# Changes to a minibinder against an Aspergillus MATH domain-containing protein

The target was a MATH domain-containing protein from Aspergillus.

Target sequence: MSLESNALYIALFIRDDPPKPNDYHWALYYYHNSTSSSSGMKYHIRNEGNGWMAAHGLESGAGILKTFLLVGLVHIASIPPTPLAQESLDRVFRSHDGQLNEDETITCRTWALKVLLRQLQEQLGVLDGIELEMLEQEVMEWGNQYRFEASRNVQPRPVGKSRYLTM

Starting minibinder: MIFFFLSDKKLRKKYKNMPPEEKIIFRLFFRLAERNGVDPGDAEGLKDFLRKMDPDDLSDEDFKILFKLLIN

Here is the predicted structure of the unmutated complex.
Amino acid sequence: MSLESNALYIALFIRDDPPKPNDYHWALYYYHNSTSSSSGMKYHIRNEGNGWMAAHGLESGAGILKTFLLVGLVHIASIPPTPLAQESLDRVFRSHDGQLNEDETITCRTWALKVLLRQLQEQLGVLDGIELEMLEQEVMEWGNQYRFEASRNVQPRPVGKSRYLTM
Amino acid sequence: MIFFFLSDKKLRKKYKNMPPEEKIIFRLFFRLAERNGVDPGDAEGLKDFLRKMDPDDLSDEDFKILFKLLIN
Repeated sequence: MSLESNALYIALFIRDDPPKPNDYHWALYYYHNSTSSSSGMKYHIRNEGNGWMAAHGLESGAGILKTFLLVGLVHIASIPPTPLAQESLDRVFRSHDGQLNEDETITCRTWALKVLLRQLQEQLGVLDGIELEMLEQEVMEWGNQYRFEASRNVQPRPVGKSRYLTM
Repeated sequence: MIFFFLSDKKLRKKYKNMPPEEKIIFRLFFRLAERNGVDPGDAEGLKDFLRKMDPDDLSDEDFKILFKLLIN
């Protein structure tokens, strides 16, 4: 169980028991391996019946990997270890928090892919040249493979690497 | 098995009002406890099982959620 420093992951969480294929909660997780009380930041949105809300928060690598609902993490990009890159990533990932309820079709998955990763790709060149729909398919199929181990709390949780991780 | 734990009207109402993800966490905990030989109707056994879980198998946040739900 080791996370790469300055790495961006997609985190998948089961949404039901028994877990259904193709039906996960999606979050983005940036791991920076800080020596502070937090080593990463989880970015996601939730809808508890009153509309979508940003639910971003500090999350240690050990903490996210021990989460009961976690299916696992898929490493999708490396982020330059500079304060500017880290600040830019955080700004991009928060940039739509005030607009979450303007599109009634939004889900946690489409938000992560079409809003956050698309914006990161366009503004910062992360995942340059990668078809995000193909990345989505890869991560979904990966989640389907490990969902039952998650429901049985099999440890350690898998940490995968996207085939598109070349940068 | 979760039915036995929820036979108490007070606990059933508490479970009904939980956020969906906490309900799933609770169900997963019950299954884990059952696989380890703990009777799901044994509230004290469930509390003991939770206290004895390896800290590497359960996040602090999930522990707090489960502890809150099992302690009256």

All structures here were computed rather than measured, so every effect on binding is a prediction.

## Candidate 1: R27N

R27N, in binder helix 3, was predicted to be tolerated, with no clear gain or loss. The arginine had formed a salt bridge with target D17, while the asparagine hydrogen-bonded to that residue and rested against it. A neutral donor apparently could stand in for the charge. The starting sequence remained the working design.

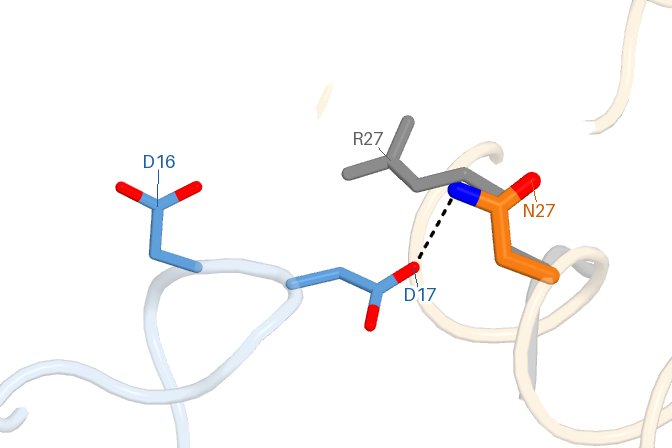
R27N beside target D16 and D17, with the old side chain gray, the new one orange and target residues blue. The close-ups each come from a single predicted structure, whose polar contacts are dashed; the text goes by what most predictions agree on, which may be fewer bonds.

## Candidate 2: S59Y

The model judged S59Y less likely to bind, and it was dropped. This loop serine had lain against target K66, but with tyrosine the binder could not be placed reliably. The ring may have been too bulky for the space.

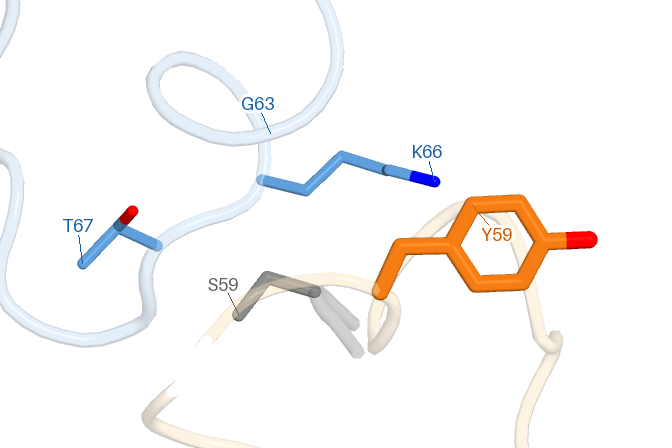
S59Y laid onto the earlier pose, near target G63, K66 and T67.

## Candidate 3: D56K

D56K, in the same binder loop, was predicted to be damaging and was not kept. The aspartate had only grazed target K66, yet the candidate gave no dependable complex. Repulsion between the two lysines was a possible cause.

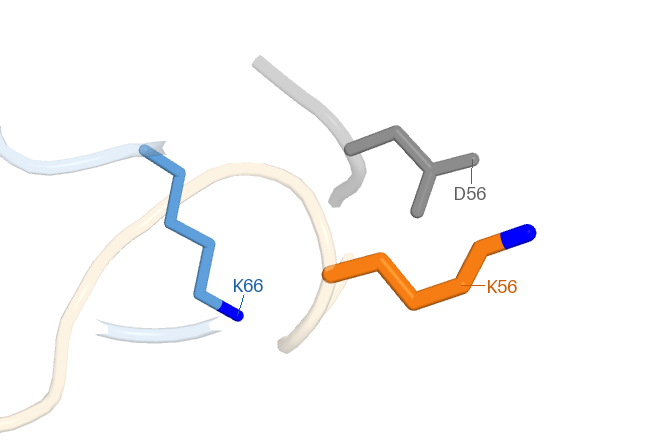
D56K with target K66.

## Candidate 4: R27Y+D62I

Together, R27Y+D62I made binding less likely in the model, and neither was retained. Binder R27 had paired with target D17, while D62 in binder helix 5 had touched target F68 and hydrogen-bonded to its backbone. No convincing arrangement emerged afterward. An isoleucine side chain cannot make that bond, although the tyrosine may also have contributed.

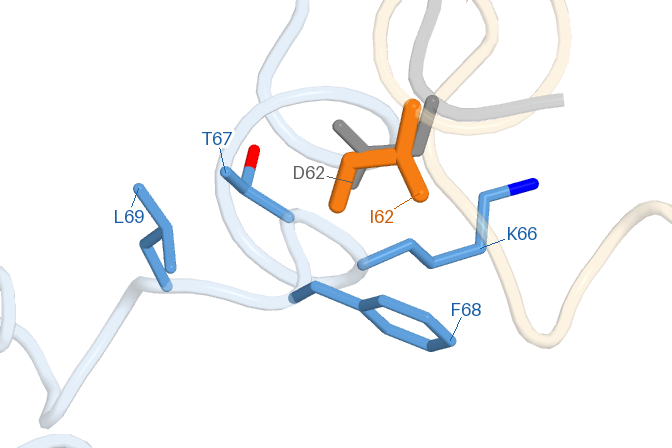
D62I overlaid on the earlier pose, with target K66, T67, F68 and L69.

## Candidate 5: D57N

The prediction for D57N was damaging, so the working design stood. This loop aspartate had made only marginal contact with target K66, but its neutral counterpart left the binder's position uncertain. The contacts did not explain the loss.

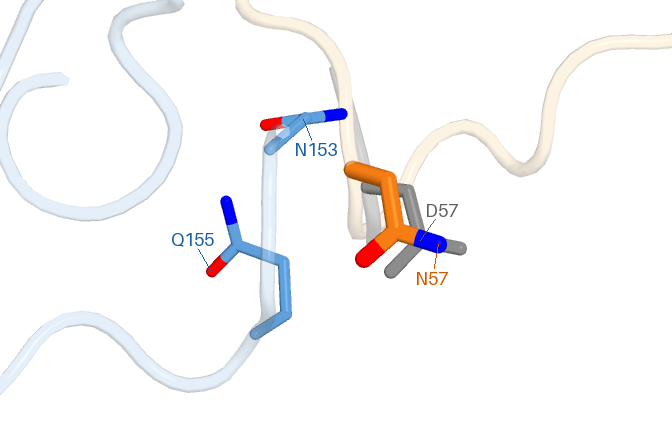
D57N with target N153 and Q155.

## Candidate 6: L28F+F29A

L28F+F29A was less likely to bind, by the model, and was set aside. In binder helix 3, L28 had nestled against target F68 and S151, while its neighbor F29 had just brushed target F68. The candidate had no well-defined placement. Crowding at position 28 or lost bulk at position 29 could have been responsible.

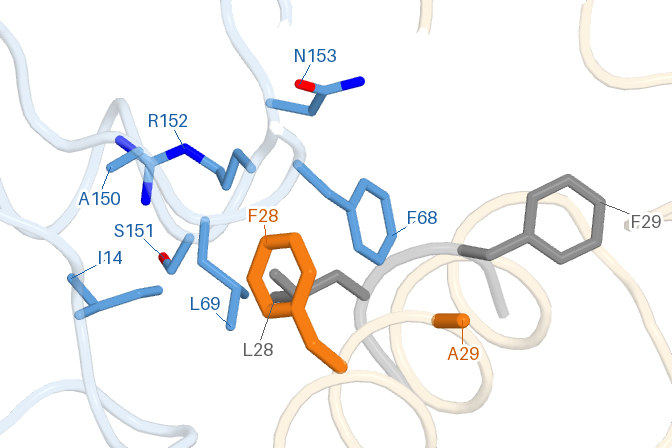
L28F+F29A among target residues including I14, F68 and S151.

## Candidate 7: P20K

P20K was predicted to be advantageous. The proline, early in binder helix 3, had made no lasting contact with the target, whereas the lysine formed a salt bridge with target D16. Binder E21, I24 and L32 gained packing against target L69, D17 and F68, respectively. Binder I24 lost contact with target R15, and binder E21 no longer sat near the like charge of target E48.

A positive side chain plausibly suited the target's adjacent aspartates, and removing proline may also have altered the helix. This candidate became the working design.

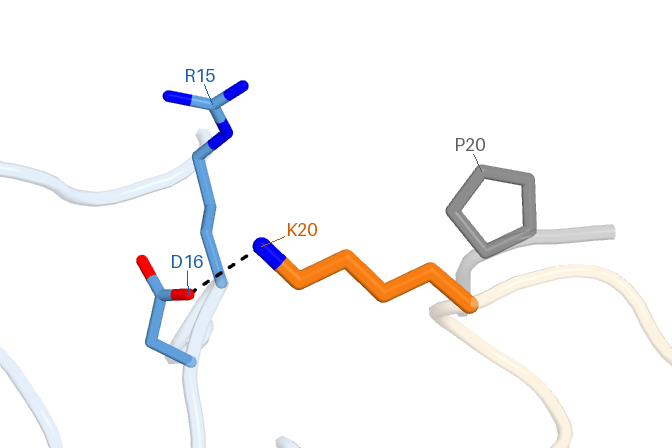
P20K beside target R15 and D16.

## Candidate 8: I24P

With I24P, modeled binding became far less likely, and the change was discarded. The isoleucine had reached from binder helix 3 to target D16, D17 and L69, and no trustworthy complex was found without it. Proline lacks the backbone NH used in helical hydrogen bonds, so it probably disturbed the helix as well as the packing.

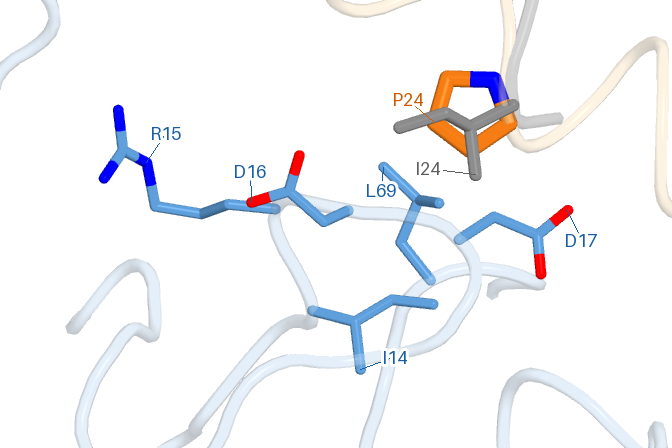
I24P laid onto the earlier pose, near target I14 through D17 and L69.

## Candidate 9: R35Q+D62N

R35Q+D62N was predicted to be severely damaging and went no further. Binder R35 and D62 had hydrogen-bonded to the target backbone at R152 and F68, respectively. Although both replacements were polar, the binder's placement became unreliable. Those bonds may have depended on arginine's reach or aspartate's charge, but the two effects could not be separated.

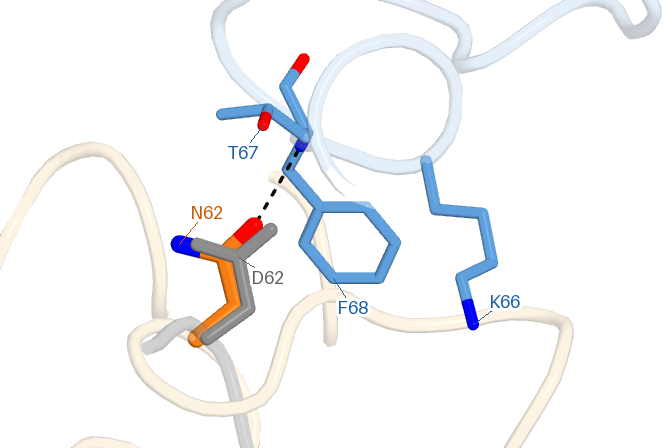
D62N with target K66, T67 and F68.

## Candidate 10: L58M

By the model, L58M was more likely to bind, and it joined P20K in the working design. Leucine and methionine both pressed against target F68 from the binder loop, while binder L32 lost its packing on that residue. No new contact explained the gain, though flexible methionine may have fitted the aromatic ring better.

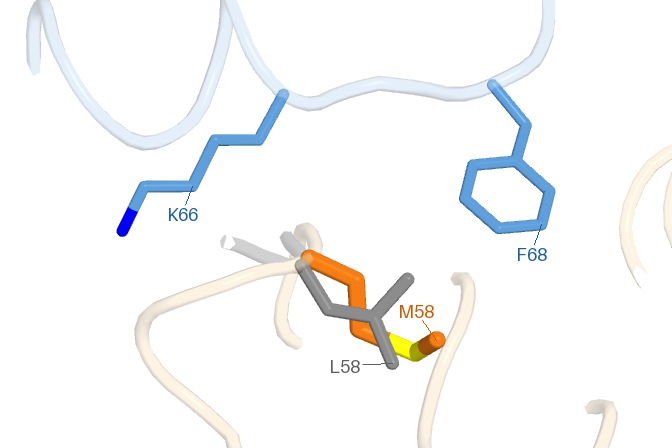
L58M beside target K66 and F68.

## Candidate 11: L32F

L32F, in binder helix 3, came out as damaging in the prediction and was not adopted. The leucine had lightly touched target F68 and N153, whereas phenylalanine only skimmed N153. Binder S59 gained packing against target K66, but the larger ring apparently found no useful surface of its own.

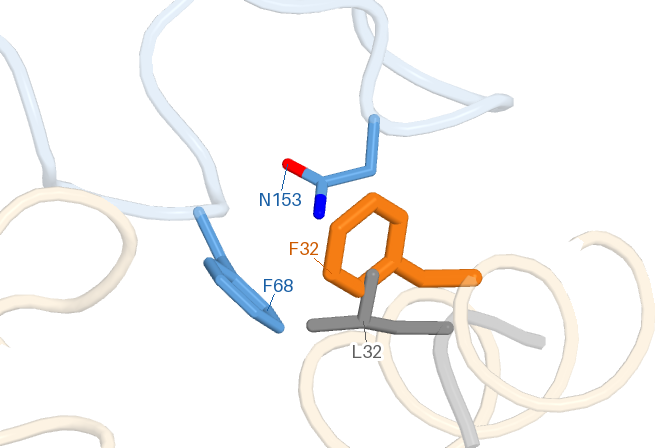
L32F with target F68 and N153.

## Candidate 12: E21K+L28G

The model rated E21K+L28G far less likely to bind, leaving the working design unchanged. Binder E21 had formed a salt bridge with target R46 and touched target L69, while binder L28 had lain against target F68 and S151. The candidate yielded no credible bound arrangement. Lysine could have been repelled by the arginine, and glycine could have left a cavity or loosened helix 3.

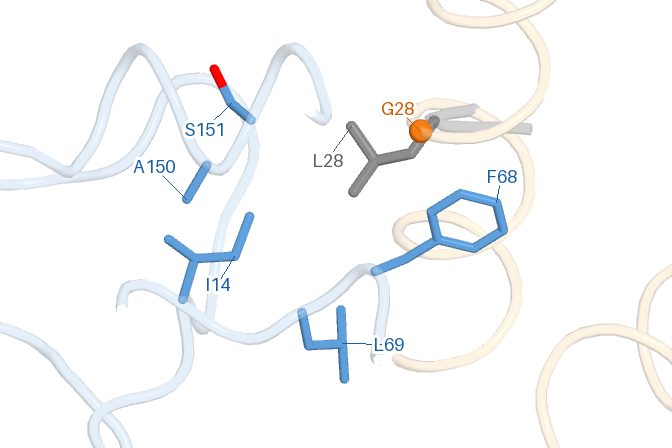
L28G among target I14, F68, L69, A150 and S151.

## Candidate 13: F29A

On its own, F29A was predicted to be damaging, so the phenylalanine stayed. Binder F29 by now packed against target F68, and alanine kept that contact. Binder R35 even gained a hydrogen bond to the backbone of target N153, and binder L66 met target F68. These contacts did not account for the decline, but the missing ring may have buried more surface or supported the binder's fold.

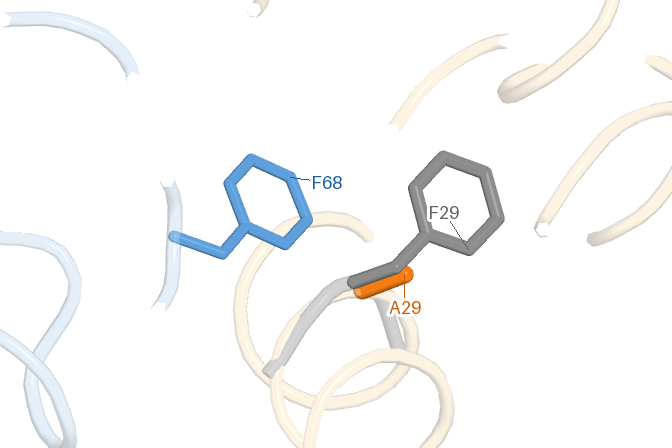
F29A beside target F68.

## Candidate 14: R27K+S59D

Predicted to be strongly damaging, R27K+S59D was rejected. Binder R27 had paired with target D17, and binder S59 had rested on target T67. The new side chains could not be located with confidence. Because lysine preserved the positive charge, the added acid in the loop seemed the likelier cause, although it was not tested alone.

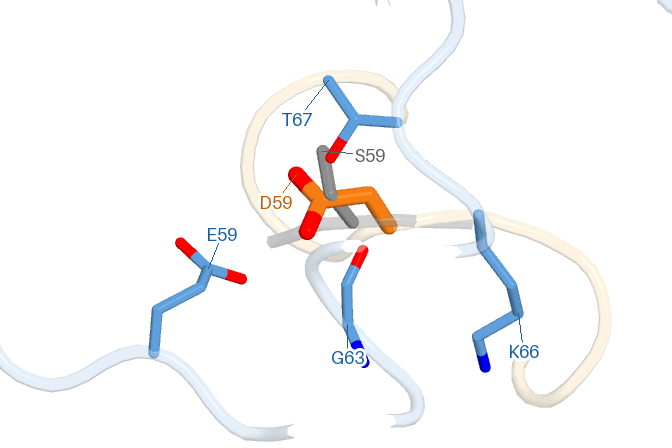
Binder S59D with target E59, G63, K66 and T67.

## Candidate 15: P55G+D57Q

P55G+D57Q raised the modeled likelihood of binding, and both loop changes entered the working design. Binder P55 had no persistent target contact at this stage, whereas glycine made a backbone hydrogen bond to target K66. The glutamine, like the aspartate before it, only grazed target K66, and it also brushed target F68 and Q155.

Glycine's freedom may have let the loop settle against the target, but neither change could be credited alone. The result also showed that a negative charge at position 57 was dispensable in this setting, despite the earlier outcome of D57N.

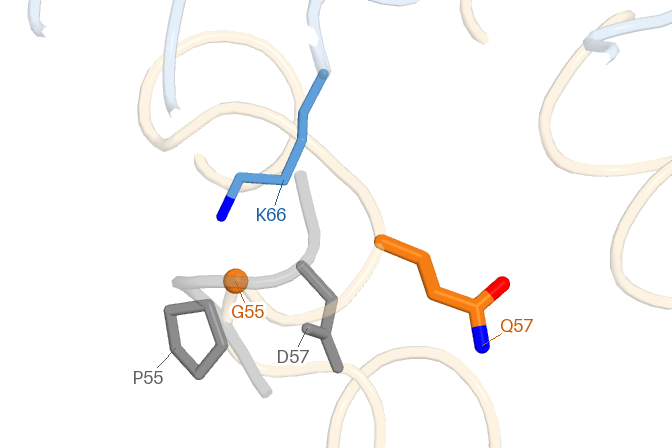
P55G+D57Q with target K66.

## Candidate 16: L28F+F29Q

L28F+F29Q was much less likely to bind, according to the model, and was abandoned. Both original helix 3 residues had contacted target F68, with the leucine also reaching target S151. Their replacement left the complex poorly defined. Both candidates containing L28F had now lost ground, which suggested crowding, but both had also removed binder F29.

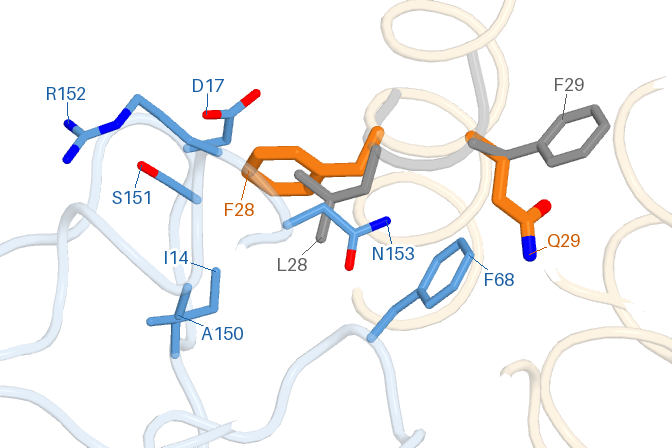
L28F+F29Q overlaid on the earlier pose, near target residues including F68, S151 and N153.

## Candidate 17: R27H+L28I

The prediction for R27H+L28I was advantageous, and the pair was carried into the working design. Histidine replaced the salt bridge to target D17 with a hydrogen bond and packing, much as asparagine had. Isoleucine kept the contacts with target F68 and S151 and added target N153, while binder I24 regained target R15. The different branching of isoleucine may have improved the fit without adding volume, although its share of the gain was not isolated.

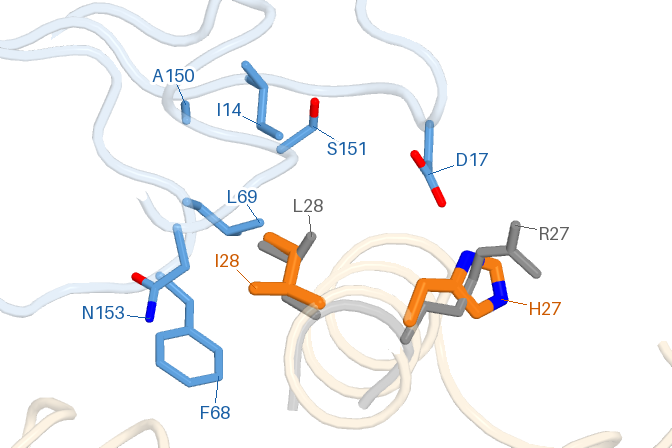
R27H+L28I among target residues including D17, F68, S151 and N153.

## Candidate 18: M58K

M58K was predicted to be highly damaging, and methionine was retained. In place of methionine's contact with target F68, lysine formed a salt bridge with target E59, lay against target G63 and K66, and shared a backbone hydrogen bond with the latter.

The binder shifted. Its H27 gained a hydrogen bond to the backbone of target D17, and its I28 met target R15 and D16. However, its K20 lost both packing and the salt bridge with target D16, and its E21 left target L69. The new contacts apparently could not repay the loss of the earlier arrangement.

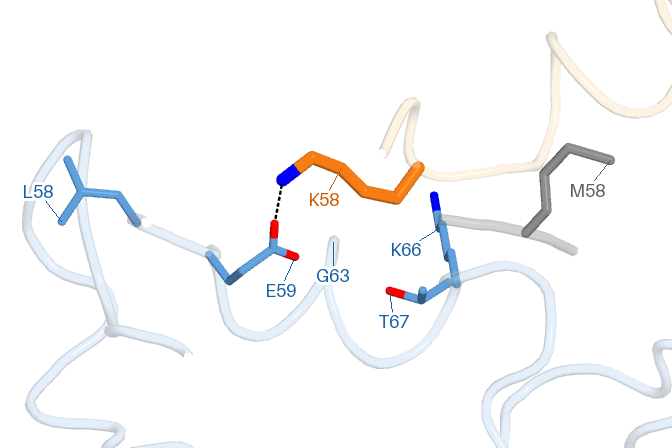
Binder M58K with the old binder laid onto the new pose, near target L58, E59, G63, K66 and T67.

## The final design and what the target favors

The best design was candidate 17, carrying P20K+R27H+L28I+P55G+D57Q+L58M. By the model, it was far more likely to bind than the starting design, and its interface was predicted with confidence.

Final sequence: MIFFFLSDKKLRKKYKNMPKEEKIIFHIFFRLAERNGVDPGDAEGLKDFLRKMDGDQMSDEDFKILFKLLIN

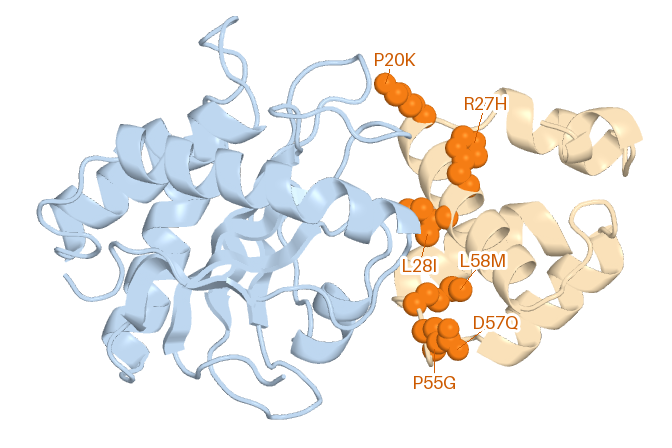
The final complex, with the target pale blue, the binder pale orange and side chains that differ from the start as orange spheres.

The predictions favored nonpolar side chains around target F68 and L69. Binder I28 and M58 covered the phenylalanine, while binder I24 and I25 met the leucine, as did binder E21. Phenylalanine was preferred to alanine at binder position 29, and leucine to phenylalanine at 32.

Near target D16 and D17, the model favored positive charges and hydrogen-bond donors. Binder K20 and R31 supplied the salt bridges, and position 27 accepted arginine, asparagine or, alongside L28I, histidine. Hydrogen bonds involving backbone atoms completed the interface: binder R31, R35 and D62 reached target S151, R152 and F68, respectively, and the binder's small loop residues G55 and S59 engaged target K66.

The predictions argued against proline at binder position 24, lysine at 56 or 58, asparagine at 57 and a bulky ring at 59. On the weaker evidence of paired changes, they also discouraged reversing the charge at 21, placing glycine or phenylalanine at 28, adding an acid at 59, and replacing binder R35 or D62.